The target is a DUF866 domain protein from Malassezia.

Target sequence: MPNLALQLKGEFTNVTRLVPAEGVDAAILLQIECTSCHEKHPKLVAIEPSNVVEMQKSRGSANLIVNCPSCRRENSASFVVRKPGSKDEEKMGEVAPWSEIDVSAGPDWHTLCTVEFRGMQPIDPSIQELLTDSSSWKCVGTESGTPFTDVQFEDGEWHDYDEKAGEEVSMTDIELRWQRA

Starting minibinder sequence: GLQEEIRKTRIKIVQTKQRIAKLEAKLRYVREIVHDKRQEARLVKRVARYKRVLYLLIKKLEALLAQQ

Computed backbone of the complex, before any changes:
């Protein structure tokens, strides 16, 4: 079963370290398709790192379990966490399983998280629909470290002003993709 | 230099005014036609944020012009 990386690319102006503000309590919304019958699930489904549910028709647990309404297969998704004992895992409560988008790593695709899918695959991700309405993104000013903690996207864009640095900040042309990891 | 910073700031002011106008038109449509309270609340918040950005950009321009 493939691990898929959710990747983000875009034009960042004077901000960096983009990540869901709620950490392990942040849910992402998935548009999914069953890999057995190829039916699209009619509604977005939420997967949350801190939510662990037991499988009913097989062993183990997952962060999300969805029974296909057409073929009745028990499908699942789980965040891939880093190895136990890593420094990144020690901070899991704030940003894990997330990787902050660090613009100093270059202009190409950045991985936000990795998810293992069983029996289904995600499709058509969108930055404005990725988080729930009650959730937000956070980032910081590149020069100043000014925190922006209520970041929400409209039409793939976000704009604000960094008063400490005296400059406009923005994220524009944001694209998301799921990529085999 | 100073003149290039002034020019860039003027462009950002124009762009921000355009974003505000577009959002205010969308807000009027949501209030008068759609009647979706959640969408209205999000648009009100976004308009307010861009108006604050515009205010800060105008203050930046004033400070730059004072340096001439």
């Amino acid at each position: 079963m493939p691990n898929l990386a959710l990747q983000l690319k875009g034009e960042f102006t004077n901000v960096t370290r983009l990540v869901p503000a709620e950490g392990v309590d942040a849910a992402i919304l998935l548009q999914i398709e069953c890999t057995s019958c190829h039916e699209k699930h009619p509604k977005l489904v939420a997967i949350e790192p801190s939510n662990v549910v037991e499988m009913q028709k097989s062993r183990g647990s997952a962060n999300l379990i969805v029974n296909c309404p057409s073929c009745r297969r028990e499908n699942s998704a789980s965040f891939v966490v880093r190895k136990p004992g890593s420094k990144d895992e020690e901070k899991m409560g704030e940003v894990a399983p997330w990787s902050e988008i660090d613009v100093s790593a270059g202009p190409d695709w950045h991985t936000l998280c990795t998810v293992e899918f069983r029996g289904m695959q995600p499709i058509d991700p969108s930055i404005q629909e990725l988080l729930t309405d009650s959730s937000s993104w956070k980032c910081v000013g590149t020069e100043s470290g000014t925190p922006f903690t209520d970041v929400q996207f409209e039409d793939g864009e976000w704009h604000d002003y960094d008063e400490k640095a005296g400059e406009e900040v923005s994220m524009t042309d944001i694209e998301l993709r799921w990529q085999r990891a | 230099g100073l003149q290039e910073e002034i020019r860039k700031t003027r462009i950002k002011i124009v762009q921000t005014k355009q974003r505000i106008a577009k959002l205010e038109a969308k807000l009027r449509y949501v209030r008068e036609i759609v009647h979706d309270k959640r969408q209205e609340a999000r648009l009100v918040k976004r308009v307010a944020r861009y108006k604050r950005v515009l205010y800060l950009l105008i203050k930046k321009l004033e400070a730059l012009l004072a340096q001439q």

Every structure and binding outcome here is a prediction from a modelled interface, not a measurement.

## Trial 1: Positions 19 and 60

Q: With the starting binder as the baseline, what does p.Arg19Tyr + p.Lys60Phe do?

A: It ranks far lower. In the baseline, Arg19 on helix 1 rests against target His159, and Lys60 on helix 2 hydrogen-bonds to the backbone of target Gly166. The variant cannot be placed reliably, so neither substitution can be singled out.

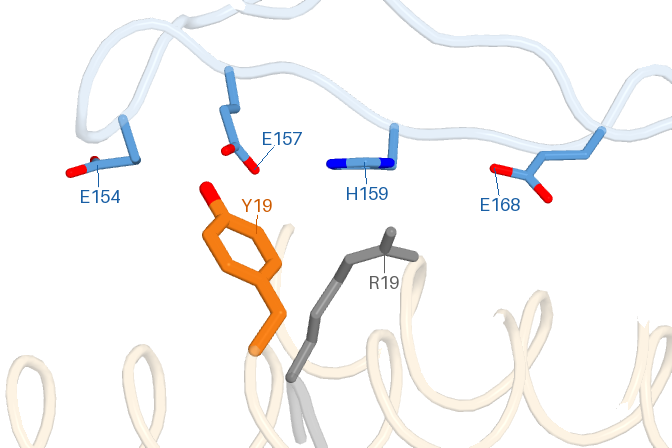
Substitution p.Arg19Tyr is shown with the old side chain gray, the new one orange, and target Glu154, Glu157, His159 and Glu168 blue. Here and below, any dashes link polar atoms that lie close in one sampled model; only those that persist from model to model count as bonds in the text.

## Trial 2: Position 56

Q: How does p.Leu56Asp, on helix 2, fare?

A: It is predicted to impair binding severely. Leu56 lies against target Tyr161 and Glu163, while the aspartate variant has no dependable pose. A carboxylate is probably ill suited to a spot between an aromatic ring and another acid.

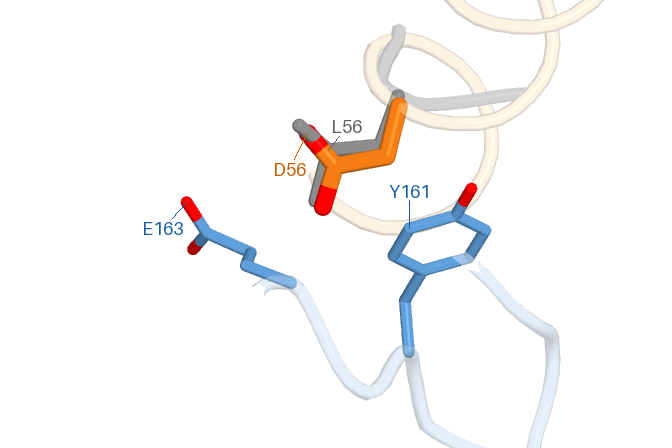
The p.Leu56Asp variant is laid onto the baseline pose beside target Tyr161 and Glu163.

## Trial 3: Positions 12 and 56

Q: What about p.Lys12Gly + p.Leu56Phe?

A: The pair ranks far higher and becomes the baseline. On helix 1, Lys12 leans on target Glu168, which glycine only grazes. Phe56 keeps leucine's partners, target Tyr161 and Glu163. Elsewhere, binder Leu57 gains contact with target Glu168, and binder Arg52 loses its salt bridge to target Glu163. The ring may cover Tyr161 better, or glycine may make room near Glu168, but the credit cannot be divided.

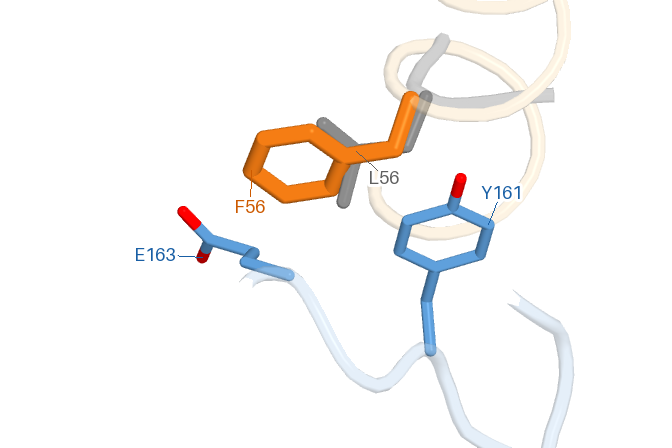
Here p.Leu56Phe appears with target Tyr161 and Glu163.

## Trial 4: Positions 49 and 60

Q: What follows when p.Arg49Tyr + p.Lys60Leu removes positive charge from helix 2?

A: This is expected to hurt badly. Arg49 hydrogen-bonds to the target backbone at His159 and lies against target Asp160, while Lys60 bonds to the backbone at Gly166. Losing these bonds could explain the drop, though the variant's placement is too uncertain to tell.

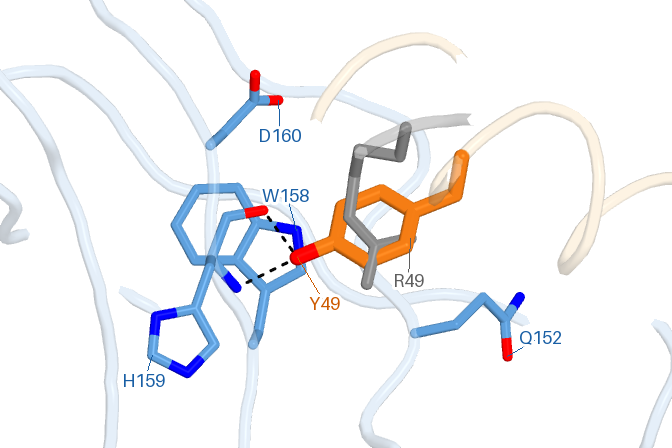
Substitution p.Arg49Tyr is drawn with target Gln152, Trp158, His159 and Asp160.

## Trial 5: Positions 56 and 60

Q: Where does p.Phe56Tyr + p.Lys60Asn rank?

A: Lower than the baseline. Tyr56 retains the contacts with target Tyr161 and Glu163 and adds a hydrogen bond to the latter. Asn60 loses lysine's backbone bond, merely brushing target Tyr161 and Gly166. Its shorter reach is a plausible cause, but is not tested alone.

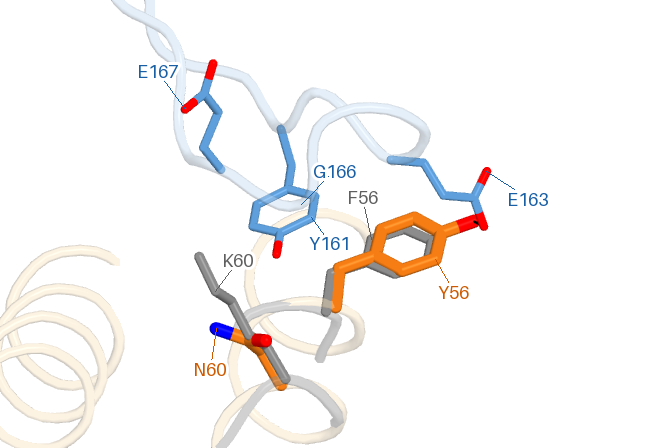
Substitutions p.Phe56Tyr + p.Lys60Asn appear with target Tyr161, Glu163, Gly166 and Glu167.

## Trial 6: Positions 16 and 50

Q: What comes of p.Thr16His + p.Tyr50Leu?

A: The ranking hardly moves. On helix 1, Thr16 skims target Glu168, whereas histidine hydrogen-bonds to it and meets target His159. On helix 2, Leu50 sits against His159 as tyrosine does, suggesting that an aliphatic side chain can serve here, at least alongside His16.

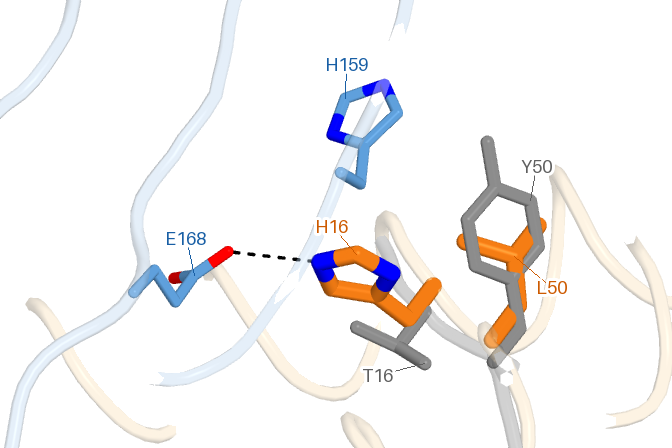
Target His159 and Glu168 accompany p.Thr16His + p.Tyr50Leu.

## Trial 7: Position 57

Q: What if p.Leu57Ala shortens a helix 2 side chain?

A: The design ranks much lower. Leu57 nestles against target Tyr161 and Glu168, but alanine scarcely reaches Glu168. Binder Val53 also loses target Tyr161, and binder Lys60 loses its bond to target Gly166. Leucine's bulk apparently helps seat its neighbours on these target strands.

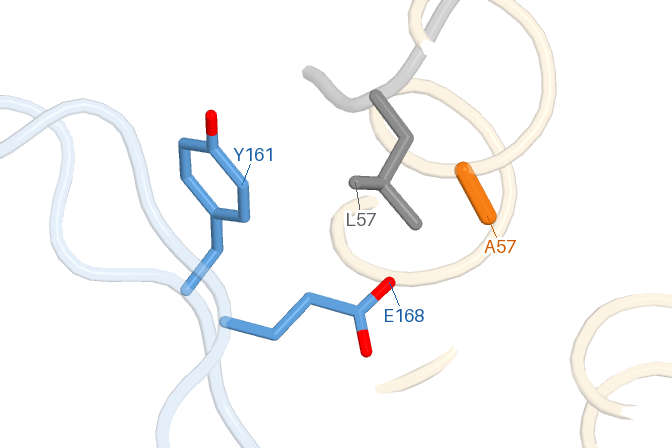
Substitution p.Leu57Ala is shown with target Tyr161 and Glu168.

## Trial 8: Position 26

Q: How does the charge reversal p.Lys26Asp, on helix 1, compare?

A: It ranks about the same. In this baseline Lys26 only grazes target Asp155, and aspartate makes no lasting contact, so there seems little to lose.

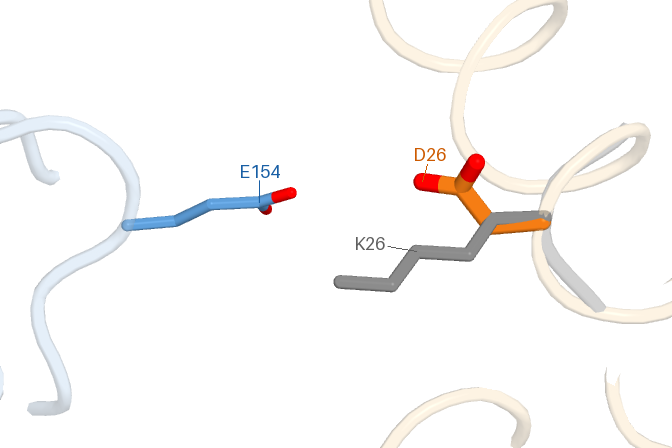
For p.Lys26Asp, the old binder is laid onto the new pose beside target Glu154.

## Trial 9: Positions 12 and 50

Q: What is the effect of p.Gly12Arg + p.Tyr50Ser?

A: It is predicted to impair binding greatly. Arg12 turns a faint contact with target Glu168 into a salt bridge, and binder Lys26 and Arg42 gain bridges to target Asp155 and Asp133. However, Ser50 gives up target His159, binder Arg49 loses its backbone bond there, and binder Val53 and Leu57 leave target Tyr161. Added ion pairs seem a poor exchange for this central packing.

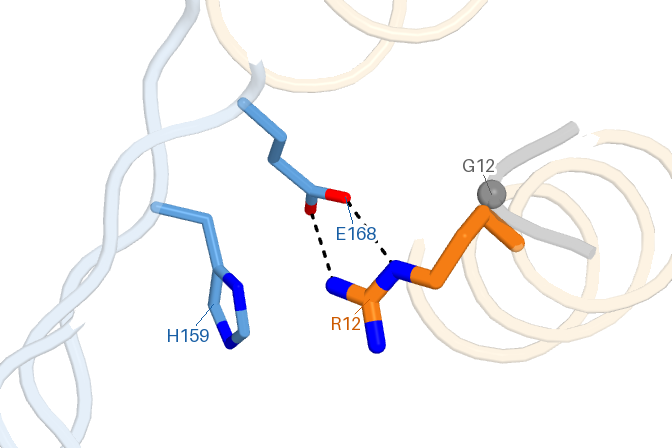
Here p.Gly12Arg is drawn with target His159 and Glu168.

## Trial 10: Positions 42 and 53

Q: And p.Arg42Ala + p.Val53Met, both on helix 2?

A: Predicted binding is essentially unchanged. Neither residue at 42 holds a steady target contact. Met53 keeps valine's partners, target Asp160 and Tyr161, and extends to His159 and Glu168, yet the wider reach brings no evident gain.

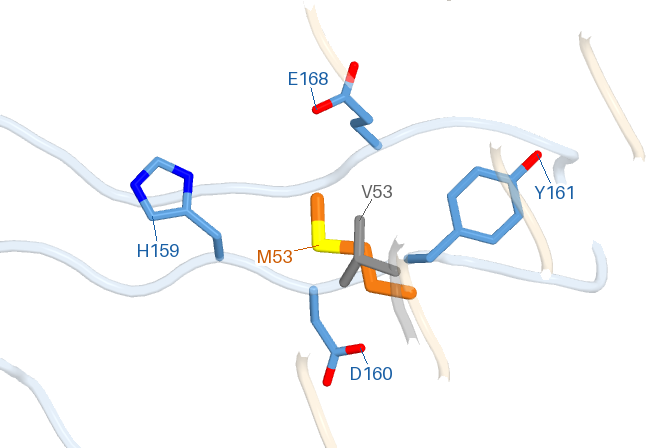
Substitution p.Val53Met appears with target His159, Asp160, Tyr161 and Glu168.

## Trial 11: Position 50

Q: What does a larger ring, p.Tyr50Trp, do?

A: It is expected to hurt considerably. Tryptophan still meets target His159, but binder Arg19 loses that residue and binder Val53 loses target Tyr161. The bulky indole may hold its neighbours away from the surface.

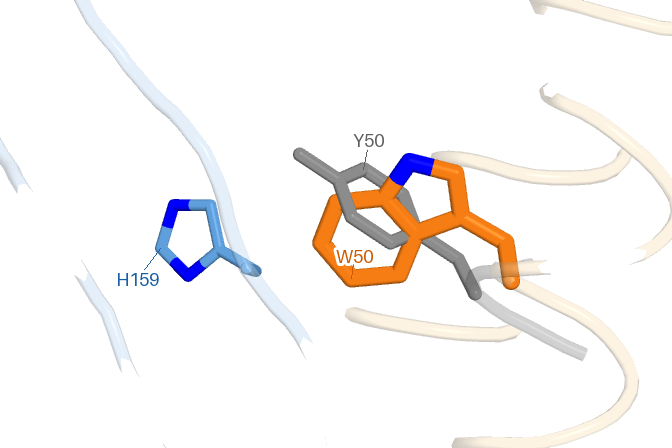
Target His159 is shown beside p.Tyr50Trp.

## Trial 12: Position 19

Q: How does p.Arg19Lys fare?

A: It ranks roughly level with the baseline. Arginine's contact with target His159 gives way to a salt bridge between lysine and target Glu157, perhaps an even trade.

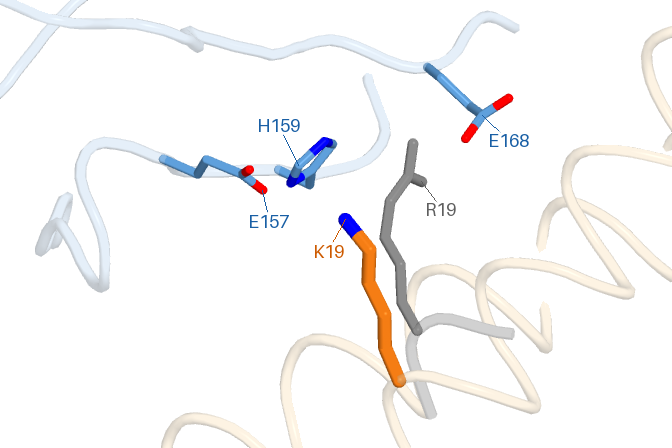
Substitution p.Arg19Lys is drawn with target Glu157, His159 and Glu168.

## Trial 13: Positions 12 and 56

Q: What happens with p.Gly12His + p.Phe56Lys?

A: The variant ranks lower. Unlike glycine, His12 presses against target Glu168 and hydrogen-bonds to it. Lys56 keeps target Tyr161 and Glu163 as partners and forms a salt bridge with the latter. These richer contacts do not explain the decline.

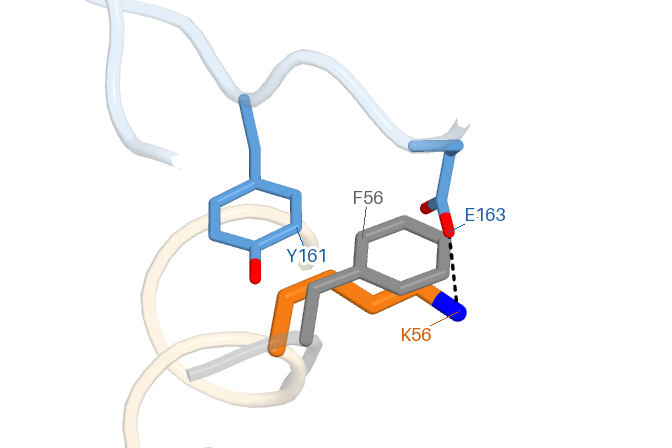
Here p.Phe56Lys appears with target Tyr161 and Glu163.

## Trial 14: Position 46

Q: What does p.Arg46Thr, on helix 2, bring?

A: It is predicted to improve binding and joins the baseline. Arg46 rests on target Glu154, whereas threonine has no stable target contact. Binder Leu43 now meets Glu154, and binder Lys26 gains a salt bridge to target Asp155. Removing the long side chain may let other residues approach this acidic loop.

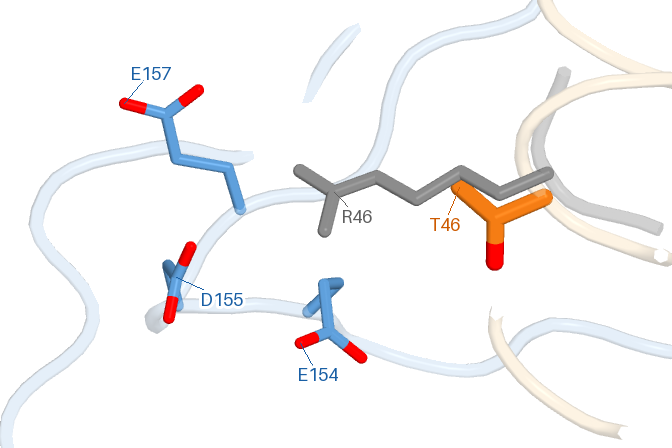
Substitution p.Arg46Thr is shown with target Glu154, Asp155 and Glu157.

## Trial 15: Position 62

Q: Where does p.Glu62Ile, also on helix 2, rank?

A: About even with the baseline. Neither side chain engages the target steadily, which probably explains the indifference.

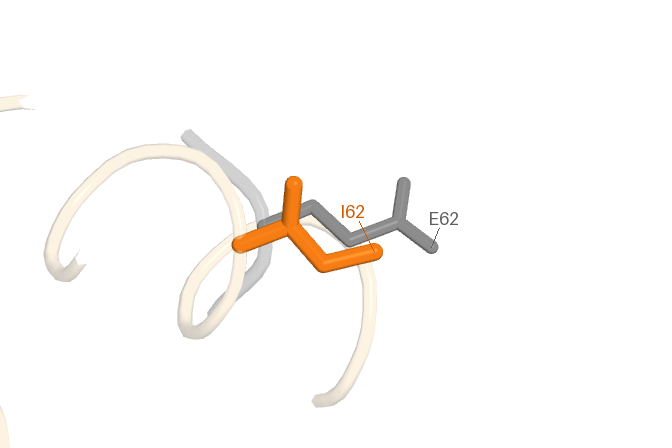
Substitution p.Glu62Ile has no target residue near enough to draw.

## Trial 16: Position 38

Q: What about p.Arg38Tyr, early in helix 2?

A: Little change in binding is expected. Tyrosine stays against target Asp133 but lacks arginine's salt bridge to it. A new hydrogen bond from binder Arg42 to the backbone of target Phe153 may compensate.

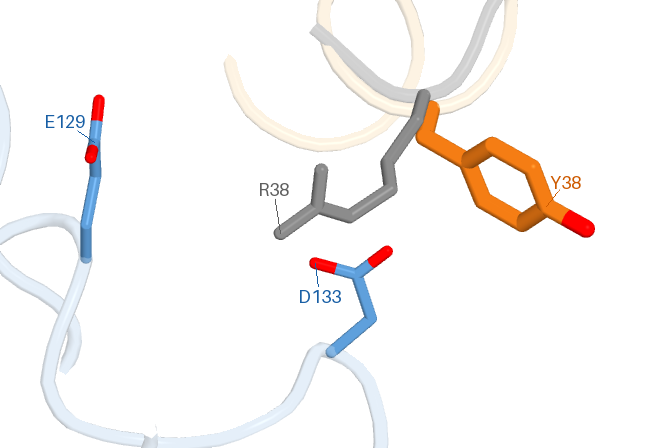
Target Glu129 and Asp133 accompany p.Arg38Tyr.

## Trial 17: Positions 38 and 56

Q: How does p.Arg38Lys + p.Phe56Tyr compare?

A: It ranks much the same. Lys38 preserves the packing and salt bridge with target Asp133. Tyr56 again keeps target Tyr161 and Glu163 and adds a hydrogen bond to Glu163. Its apparent tolerance here points toward p.Lys60Asn as the liability in trial 5, although the backgrounds differ.

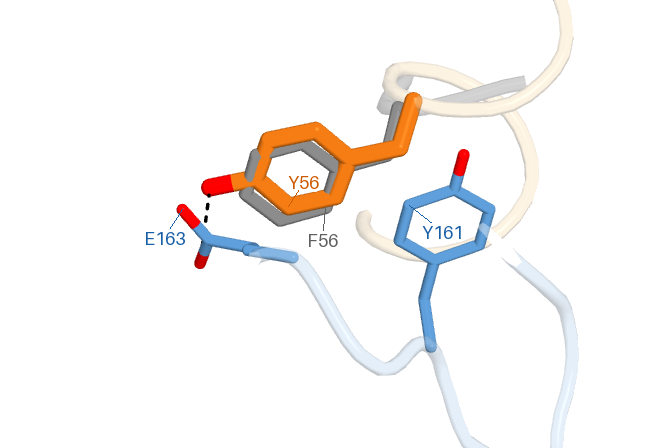
Substitution p.Phe56Tyr is drawn with target Tyr161 and Glu163.

## The resulting design

The best design comes from trial 14 and carries p.Lys12Gly + p.Arg46Thr + p.Leu56Phe. It ranks far higher than the start, and its interface is predicted with confidence.

Final sequence: GLQEEIRKTRIGIVQTKQRIAKLEAKLRYVREIVHDKRQEARLVKTVARYKRVLYFLIKKLEALLAQQ

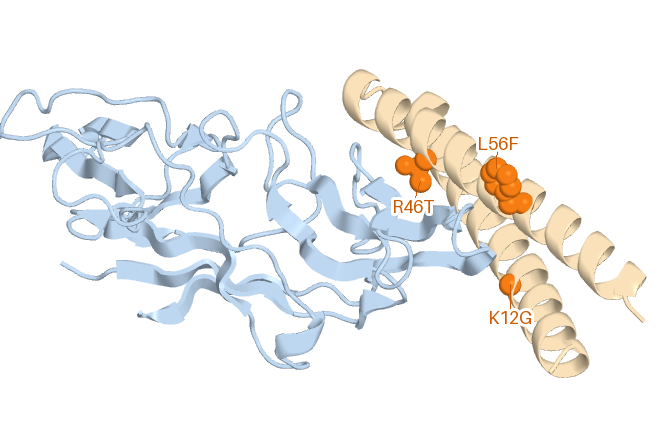
The final complex shows the target pale blue, the binder pale orange, and side chains that differ from the start as orange spheres.

## What the target wants

The predictions favor a well-fitted hydrophobic patch on binder helix 2, covering target His159, Asp160 and Tyr161. Binder position 57 does better with leucine's bulk than with alanine. Position 56 appears to suit phenylalanine or tyrosine, 53 valine or methionine, and 50 tyrosine or possibly leucine.

Around this patch, the models favor long, basic side chains. Binder Arg49 and Lys60 bond to the target backbone, though neither is varied alone. Binder Lys26, Arg38 and Lys45 pair with acidic target loops, but the bridge at 38 seems dispensable. Threonine is preferred to arginine at 46, and glycine at 12 ranks well in combination with Phe56.

The predictions argue against aspartate at 56, tryptophan at 50 and alanine at 57. Less certainly, they disfavor serine at 50, lysine at 56, and replacing Arg49 or Lys60. An extra salt bridge or hydrogen bond is no assurance of a higher rank, especially when packing against target His159 and Tyr161 is lost.